# Reading an antibody interface, from acidic rim to hydrophobic patch

A glutamate juts from a short helix of the target, where both antibody chains reach it. It belongs to an acidic rim that borders a hydrophobic patch on a bacterial protein, the large polyvalent protein associated domain-containing protein.

Target: MKDERGLYYHPFPQNTHVRMYVRETGEGTCFRLWNSDDPNLWEEHGWVSYDAIRQASAMYKGEGFNPNEAYDIEVARELLRKTS

Starting antibody Fv: VH: EVKLVESGGGLVQPGGSLRLACATSGFTIDFDLMSWVRQPPGKALEWLGFIRAKSAGETTEYSASVKGRFTISRDNSQSSLYLQMNTLRAEDSATYYCARRIGLVPIPLEYWGQGTLVTVSA VL: DIVMTQSPSSLAVSAGEKVTMNCKSSQSLRVSSSNVNLLAWYQQKPGQSPKLLIYWASKRRSGVPDRFTGSGSGTDFALTISSVQAEDLAVYYCKQSYYGRTFGGGTKLEIK

Here is the predicted structure of the unmutated complex.
């Protein structure tokens, strides 16, 4: 899917208020969370590379959020391939 | 285990300066919004400012009460947050907390340090 | 700037009683597109740092007991403890995150 912020998917299909935006950069595939319920999220954290997410992912377990499920590299690569 | 530990508090004269540090362990702060909050003895919490994640350009925002006198900085390689306090006044006497808003999750989860006491008196 | 006003400033109840404390903002905290309110509740026990209880006005953080309920919308918010326990002795703060950050003045809860 695409909007004014770019290409995105829904990391939680039942909750379309959360969008995961993707783009390709010199640092590889990058991700950025957006949530209509918390508009400050977009400005406070920025674009994060997949490599950085992998390195930090164990630190976020146990809060009802699994970074490995939400930051889906295969979905991101498919979205980026379809638009190139 | 996630920990935030403030240090650098103490007794200082009016007009003086002090630098507080917040050491973190068990996580990287690279992706997190980091904040300073203070609490005068027996009084309410007061938000002072924050510094955005590295990925968001590490921009800062401050409350009107400290803007121009206090500066927030971060050293991501040492997982540390700093508060430089200049031109200190008696009303700056408080316990100072650092707080972390987790950057890679869509919900506003926060963790707080234990605080460091700053006393400004003649 | 958004001003947050809490009431009462203190209250004392017996264990097992229900309490409600209030938080009022000078501006609406409601995100128009989603109806979510950018208000949080914190608990600060004596000698401890604050802990997040409730975010988005009504969502409990993982591990927060069901007896804590956040409610309200727009400018008027409440924290309710359905059956107060001895460990609930604390000062409770609301905080807005709609524009900047602002804490309320706090409500001190004592157990008789």
């Amino acid at each position: 899917m695409k909007d004014e912020r770019g290409l995105y998917y829904h990391p939680f299909p039942q909750n379309t208020h959360v969008r995961m935006y993707v783009r390709e950069t010199g640092e590889g595939t990058c991700f950025r969370l957006w949530n209509s319920d918390d508009p400050n999220l977009w400005e406070e954290h920025g674009w994060v590379s997949y490599d950085a997410i992998r390195q930090a992912s164990a630190m976020y377990k146990g809060e009802g959020f699994n970074p490995n499920e939400a930051y889906d590299i295969e979905v991101a690569r498919e979205l980026l391939r379809k638009t190139s | 285990e996630v920990k935030l530990v403030e240090s650098g508090g103490g007794l200082v004269q009016p007009g003086g300066s002090l630098r507080l540090a917040c050491a973190t362990s068990g996580f990287t702060i690279d992706f997190d919004l980091m904040s300073w909050v203070r609490q005068p003895p027996g009084k309410a919490l007061e938000w002072l400012g924050f510094i955005r994640a590295k990925s968001a350009g590490e921009t800062t925002e401050y409350s009107a009460s400290v803007k121009g006198r206090f500066t927030i900085s971060r050293d991501n390689s040492q997982s540390s947050l700093y508060l430089q306090m200049n031109t200190l006044r008696a009303e700056d006497s408080a316990t100072y907390y650092c707080a972390r808003r987790i950057g890679l999750v869509p919900i506003p989860l926060e963790y707080w340090g234990q605080g460091t006491l700053v006393t400004v008196s003649a | 700037d958004i001003v947050m006003t809490q009431s009462p400033s203190s209250l004392a109840v017996s264990a097992g009683e229900k309490v409600t404390m209030n938080c009022k903002s000078s501006q609406s905290l409601r995100v128009s597109s989603s109806n979510v309110n950018l208000l949080a509740w914190y608990q600060q026990k004596p000698g401890q740092s604050p802990k997040l209880l409730i975010y988005w006005a009504s969502k409990r953080r993982s591990g927060v007991p069901d007896r804590f309920t956040g409610s309200g919308s727009g400018t008027d918010f409440a924290l309710t403890i359905s059956s107060v326990q001895a460990e609930d002795l604390a000062v409770y703060y609301c905080k807005q995150s709609y524009y900047g950050r602002t804490f309320g003045g706090g409500t001190k809860l004592e157990i008789k």

All structures and binding outcomes here are computational estimates, and none has been measured. H: and L: mark the heavy and light chains, and unprefixed residues belong to the target. Numbering runs sequentially along each chain. Each variant is built on and compared with the reference, the best design so far.

## Around E44 and Y60

Q: H:L33 in CDR-H1 rests against E44, while H:S55 in CDR-H2 hydrogen-bonds to the H45 backbone and touches G46. What does H:L33→Q/H:S55→A do?

A: Predicted binding is about the same, so the reference stays. Glutamine hydrogen-bonds to E44, perhaps offsetting the bonds lost from H:S55 and H:A53.

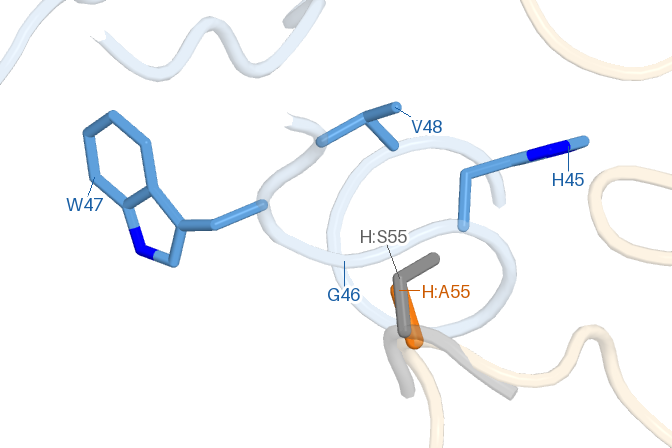
H:S55→A near H45, G46 and V48, with the old side chain gray, the new one orange and target residues blue. Each close-up shows one of several predicted models, with close polar atoms joined by dashes; only those that persist from model to model count as bonds in the text.

Q: In CDR-H3, H:R101 forms a salt bridge with D38. H:L104 nestles against V48, I53 and Y60, its backbone bonded to Y71. How does H:R101→E/H:L104→A fare?

A: It is computed to be strongly unfavorable, with no reliable bound structure. Charge repulsion and lost hydrophobic bulk could each be responsible.

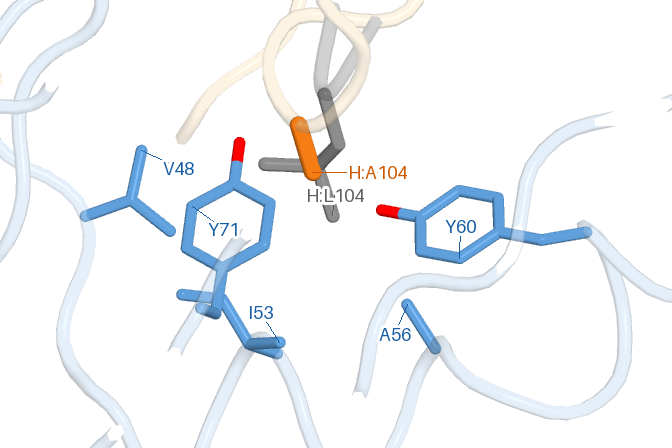
H:L104→A among V48, I53, Y60 and Y71.

Q: H:F31 in CDR-H1 contacts V48 and A52 and makes a backbone hydrogen bond to H45. What happens with H:F31→L?

A: The predicted effect is neutral, and the reference stands. Leucine keeps only the V48 contact, suggesting that the ring is dispensable.

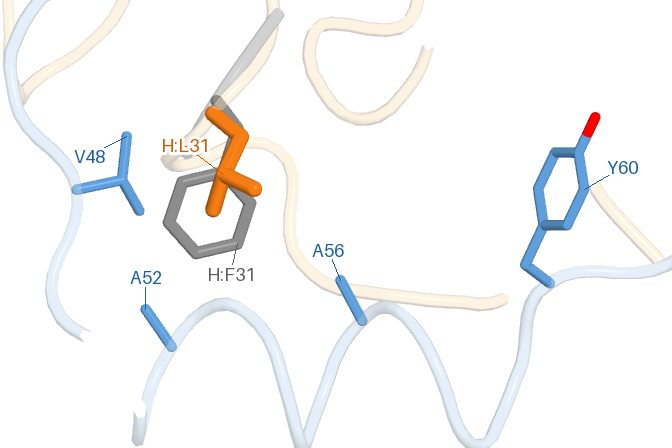
H:F31→L beside V48, A52 and Y60.

Q: H:L33 leans on E44, which H:F50 in CDR-H2 only grazes. What about H:L33→F/H:F50→L?

A: This is a much poorer predicted binder, and the complex cannot be placed with confidence. Moving aromatic bulk between these positions may disturb the loops facing E44.

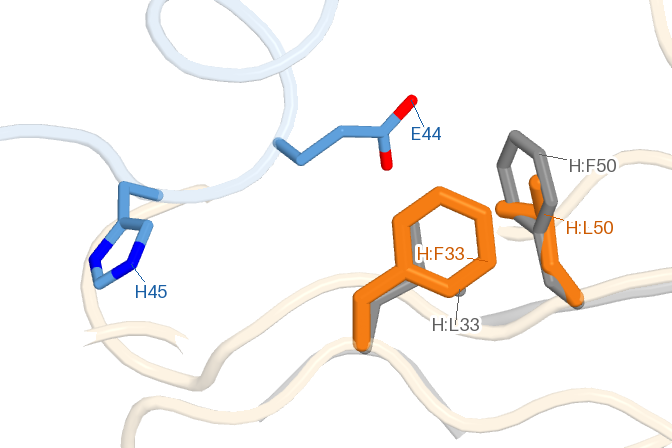
H:L33→F/H:F50→L near E44 and H45.

Q: H:D32 in CDR-H1 brushes H45 and Y60, and H:L109 in CDR-H3 meets E63. What follows from H:D32→M/H:L109→Y?

A: The predicted effect is strongly negative. No dependable binding geometry emerges, and the modest original contacts do not explain why.

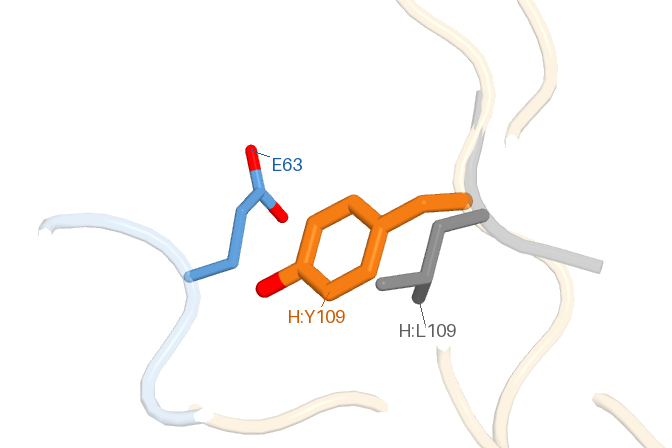
H:L109→Y next to E63.

Q: H:R100 in CDR-H3 skims Y60, while H:L104 sits in the hydrophobic patch. How does H:R100→D/H:L104→R compare?

A: It is computed to be unfavorable. The aspartate makes no lasting contact, while the new arginine hydrogen-bonds to Y60 and the A52 backbone. Those bonds may not repay placing a charge in an oily pocket, though the charge reversal at H:100 could also matter.

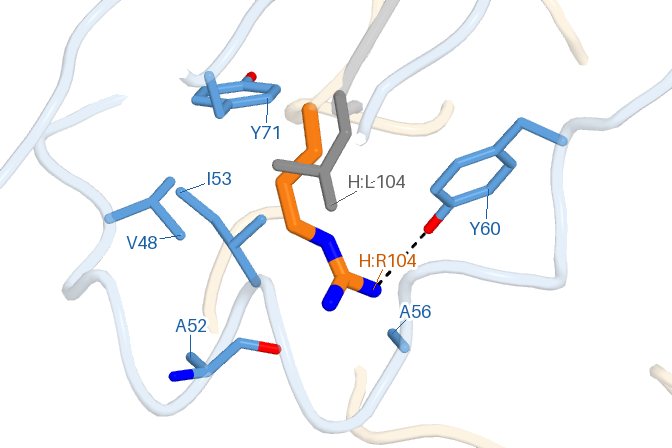
H:L104→R among V48, A52, Y60 and Y71.

## The loops facing H45

Q: H:A53 in CDR-H2 touches H45 and shares a backbone hydrogen bond with E44. H:P108 in CDR-H3 lies just within reach of D38. What does H:A53→V/H:P108→V bring?

A: A far poorer predicted binder results, with no trustworthy placement. Valine could crowd the close approach to H45, or losing proline could loosen CDR-H3.

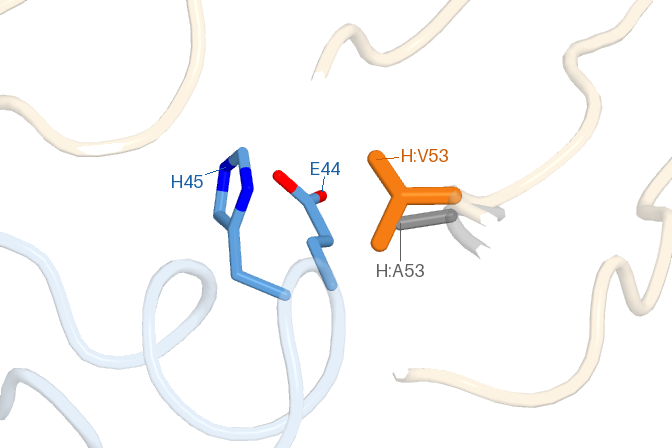
H:A53→V beside E44 and H45.

Q: What if that same alanine against E44 and H45 loses its side chain, in H:A53→G?

A: Predicted binding hardly changes, and the reference is retained. The antibody shifts and glycine makes no steady contact, so the alanine's interactions appear optional.

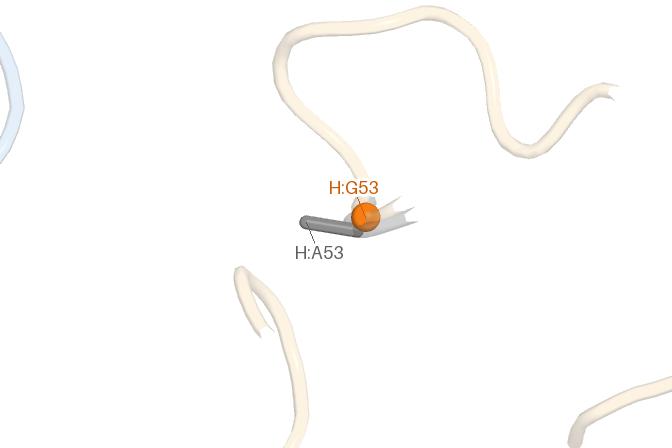
H:A53→G, with the old binder laid onto the new pose.

Q: H:D32 is on the fringe of H45 and Y60, and L:L38 in CDR-L1 lightly touches D37, D38 and P39. How does H:D32→Y/L:L38→I turn out?

A: The computed effect is strongly unfavorable, leaving no credible complex. Both H:D32 replacements have now fared badly, hinting at a role in loop shape, but each came with another mutation.

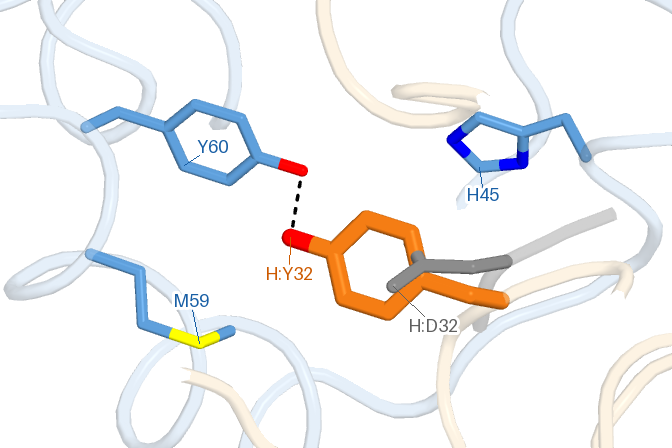
H:D32→Y near H45, M59 and Y60.

Q: H:G103 in CDR-H3 makes only glancing contact with H45 and Y60. What comes of H:G103→L?

A: The predicted effect is positive, and this variant becomes the reference. Leucine lies against E44, and L:L38 settles onto P39. Filling space that glycine left empty seems to outweigh two lost backbone hydrogen bonds.

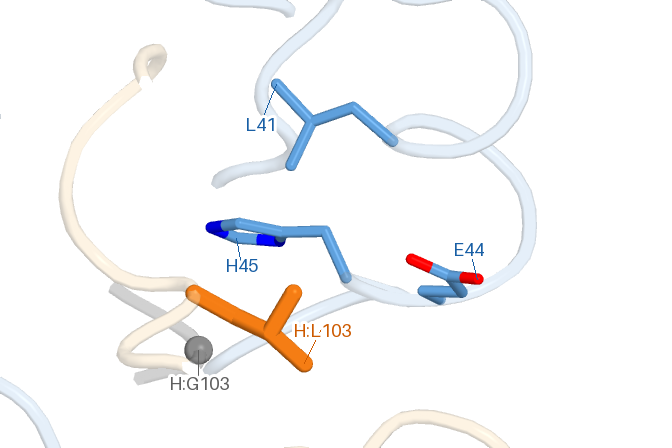
H:G103→L beside L41, E44 and H45.

## The strands and the D37 loop

Q: H:P106 in CDR-H3 sits against F12, V18 and L33, with a backbone bond to N35. What is the effect of H:P106→N?

A: The variant is a poorer predicted binder. Asparagine keeps the backbone bond but loses L33. A polar, more flexible residue probably suits this nonpolar surface less well.

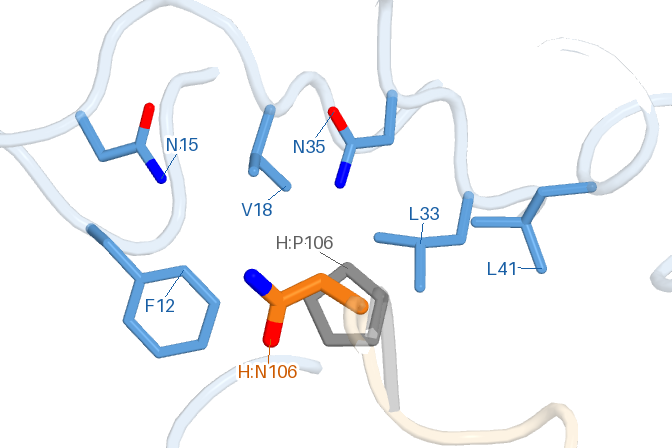
H:P106→N among F12, V18, L33 and N35.

Q: H:D30 in CDR-H1 has no stable target contact, and L:V36 in CDR-L1 rests on D37. Where does H:D30→I/L:V36→S lead?

A: It is computed to be strongly favorable, and both mutations enter the reference. Serine adds a hydrogen bond to the D37 backbone, L:L38 gains D38 and L:W56 gains N35. Isoleucine finds no steady partner, but removing a negative charge may help against an acidic site. Their contributions cannot be separated.

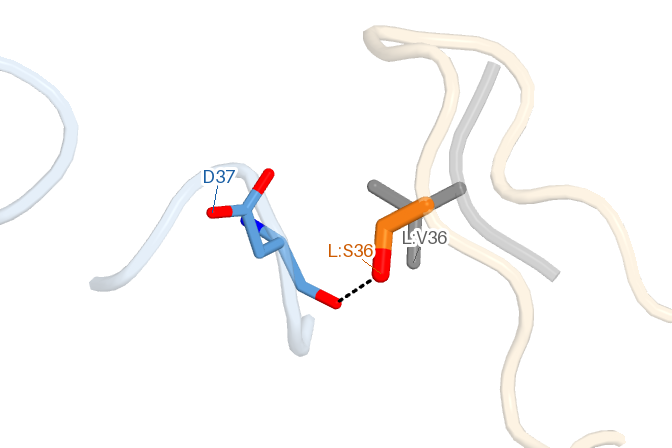
L:V36→S against D37.

## Across the rim and the patch

Q: H:R101 pairs with D38, and H:L104 now contacts A56, Y60, P67 and Y71. What happens with H:R101→H/H:L104→Y?

A: The predicted effect is negative, and large. Histidine loses the salt bridge, while tyrosine only grazes L33, F65 and Y71. The ring may fit the pocket badly, although either mutation could carry the cost.

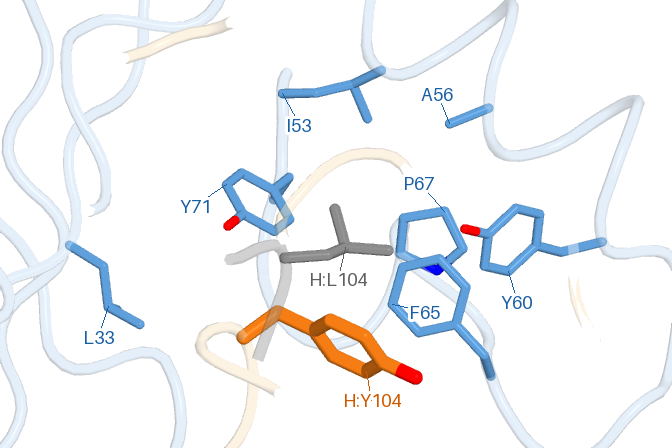
H:L104→Y among L33, Y60, F65 and Y71.

Q: H:F27 in CDR-H1 lies on M59, and H:R52 in CDR-H2 just reaches E43. How does H:F27→L/H:R52→Y do?

A: It is a comparable predicted binder and is not carried forward. Leucine touches A56, M59 and Y60, and tyrosine meets E44. Extra contacts evidently need not bring a gain.

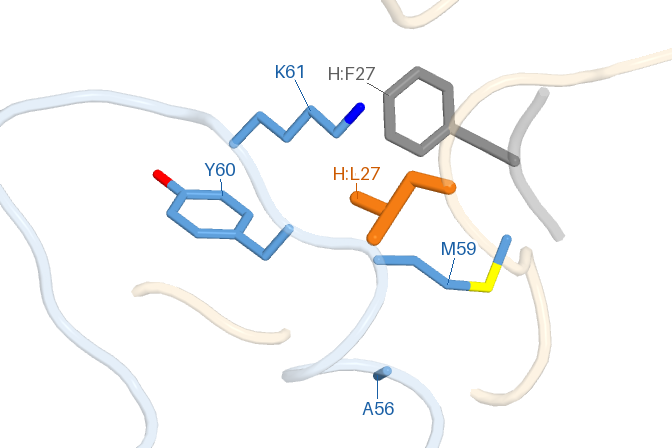
H:F27→L near A56, M59 and Y60.

Q: L:R101 in CDR-L3 forms a salt bridge with E44. What does L:R101→K change?

A: The computed effect is negligible, leaving the reference in place. Lysine only brushes N40 and E44, and the bridge from H:R101 to D38 disappears too. Nearby positive charge may matter more than exact pairing.

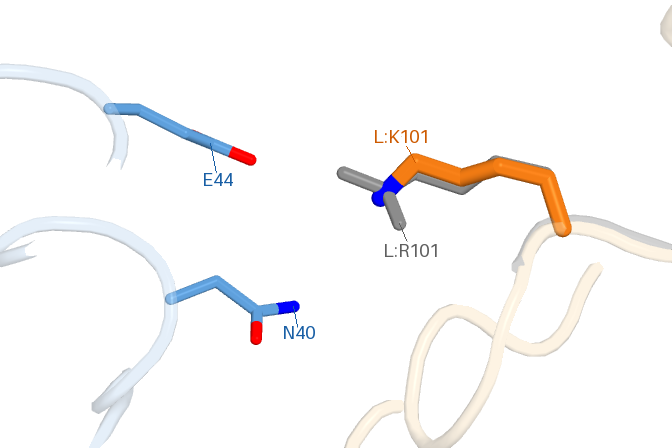
L:R101→K near N40 and E44.

Q: H:S55 bonds to the H45 backbone alongside G46. What about H:S55→L?

A: This mutation is computed to be unfavorable. Leucine reaches V48 but gives up the bond, and H:L104 loses Y60 and P67. Since alanine was tolerated in an earlier pair, bulk is a likelier problem than the missing hydroxyl.

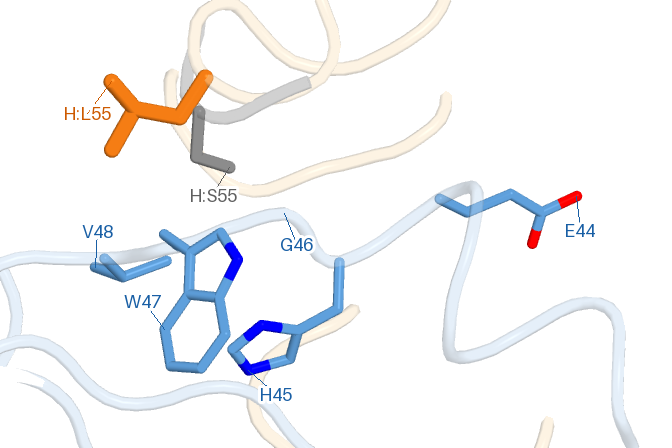
H:S55→L beside H45, G46 and V48.

Q: With H:F27 resting on M59, what does H:F27→L do alone?

A: Predicted binding stays level, as does the reference. Leucine keeps the M59 contact, so either hydrophobic side chain seems adequate.

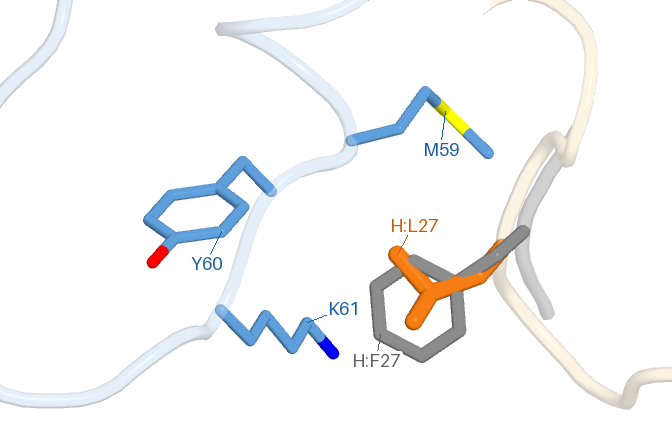
H:F27→L near M59, Y60 and K61.

Q: H:F31 now contacts H45, V48 and A56, while H:I102 in CDR-H3 leans on Y60. How does H:F31→L/H:I102→V fare?

A: It is a better predicted binder and becomes the reference. Leucine keeps V48 and valine has no steady contact, but H:T28 gains A56, H:I30 gains Q55 and H:L33 regains E44. Smaller side chains may let CDR-H1 settle closer. H:F31→L alone was neutral on the starting design, so the gain may depend on the pairing or the changed surroundings.

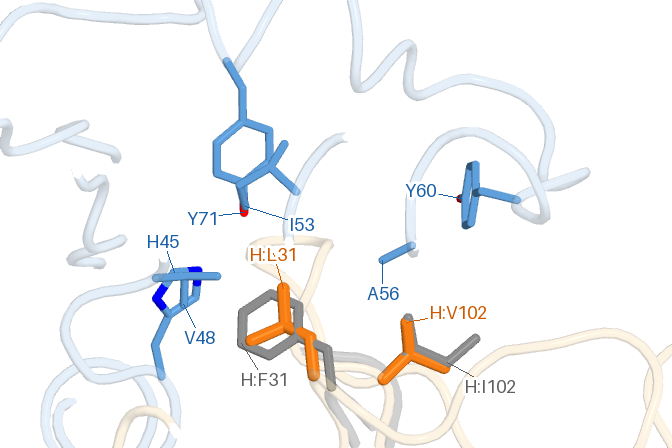
H:F31→L/H:I102→V near H45, V48, A56 and Y60.

## What the target wants

The best design overall carries H:D30→I/H:F31→L/H:I102→V/H:G103→L/L:V36→S. It is a far better predicted binder than the start, with a confidently modelled interface.

Final design: VH: EVKLVESGGGLVQPGGSLRLACATSGFTIILDLMSWVRQPPGKALEWLGFIRAKSAGETTEYSASVKGRFTISRDNSQSSLYLQMNTLRAEDSATYYCARRVLLVPIPLEYWGQGTLVTVSA VL: DIVMTQSPSSLAVSAGEKVTMNCKSSQSLRVSSSNSNLLAWYQQKPGQSPKLLIYWASKRRSGVPDRFTGSGSGTDFALTISSVQAEDLAVYYCKQSYYGRTFGGGTKLEIK

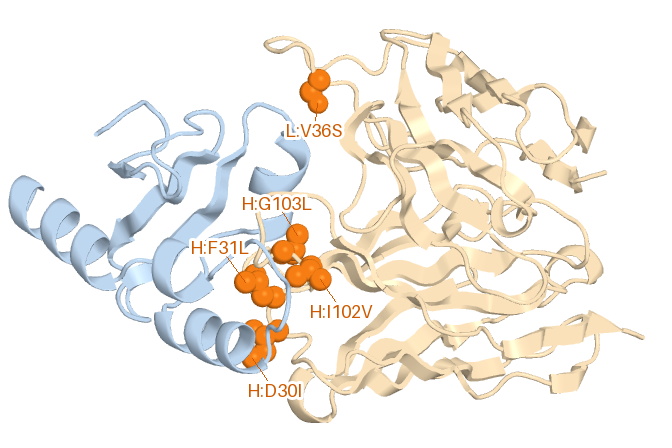
The final complex, with the target pale blue, the binder pale orange and side chains that differ from the start as orange spheres.

The predictions favor a nonpolar CDR-H3 tip: leucine at H:103 against E44 and H45, leucine at H:104 against Y60, P67 and Y71, valine at H:105 beside F65, and proline at H:106 over V18 and L33. Backbone bonds to Y71 and N35 hold this stretch in place.

Along the acidic rim, they favor positive residues at H:101 and L:101, facing D38 and E44, and small ones at H:55 and L:36, where serine can bond to the target's backbone. Aliphatic residues at H:30 and H:31 suit the surface around V48, A52 and Q55.

The predictions argue against bulk at H:55 and asparagine at H:106. More tentatively, because these mutations came in pairs, they discourage replacing H:D32, H:R101 or H:L104, and enlarging H:L33 or H:A53.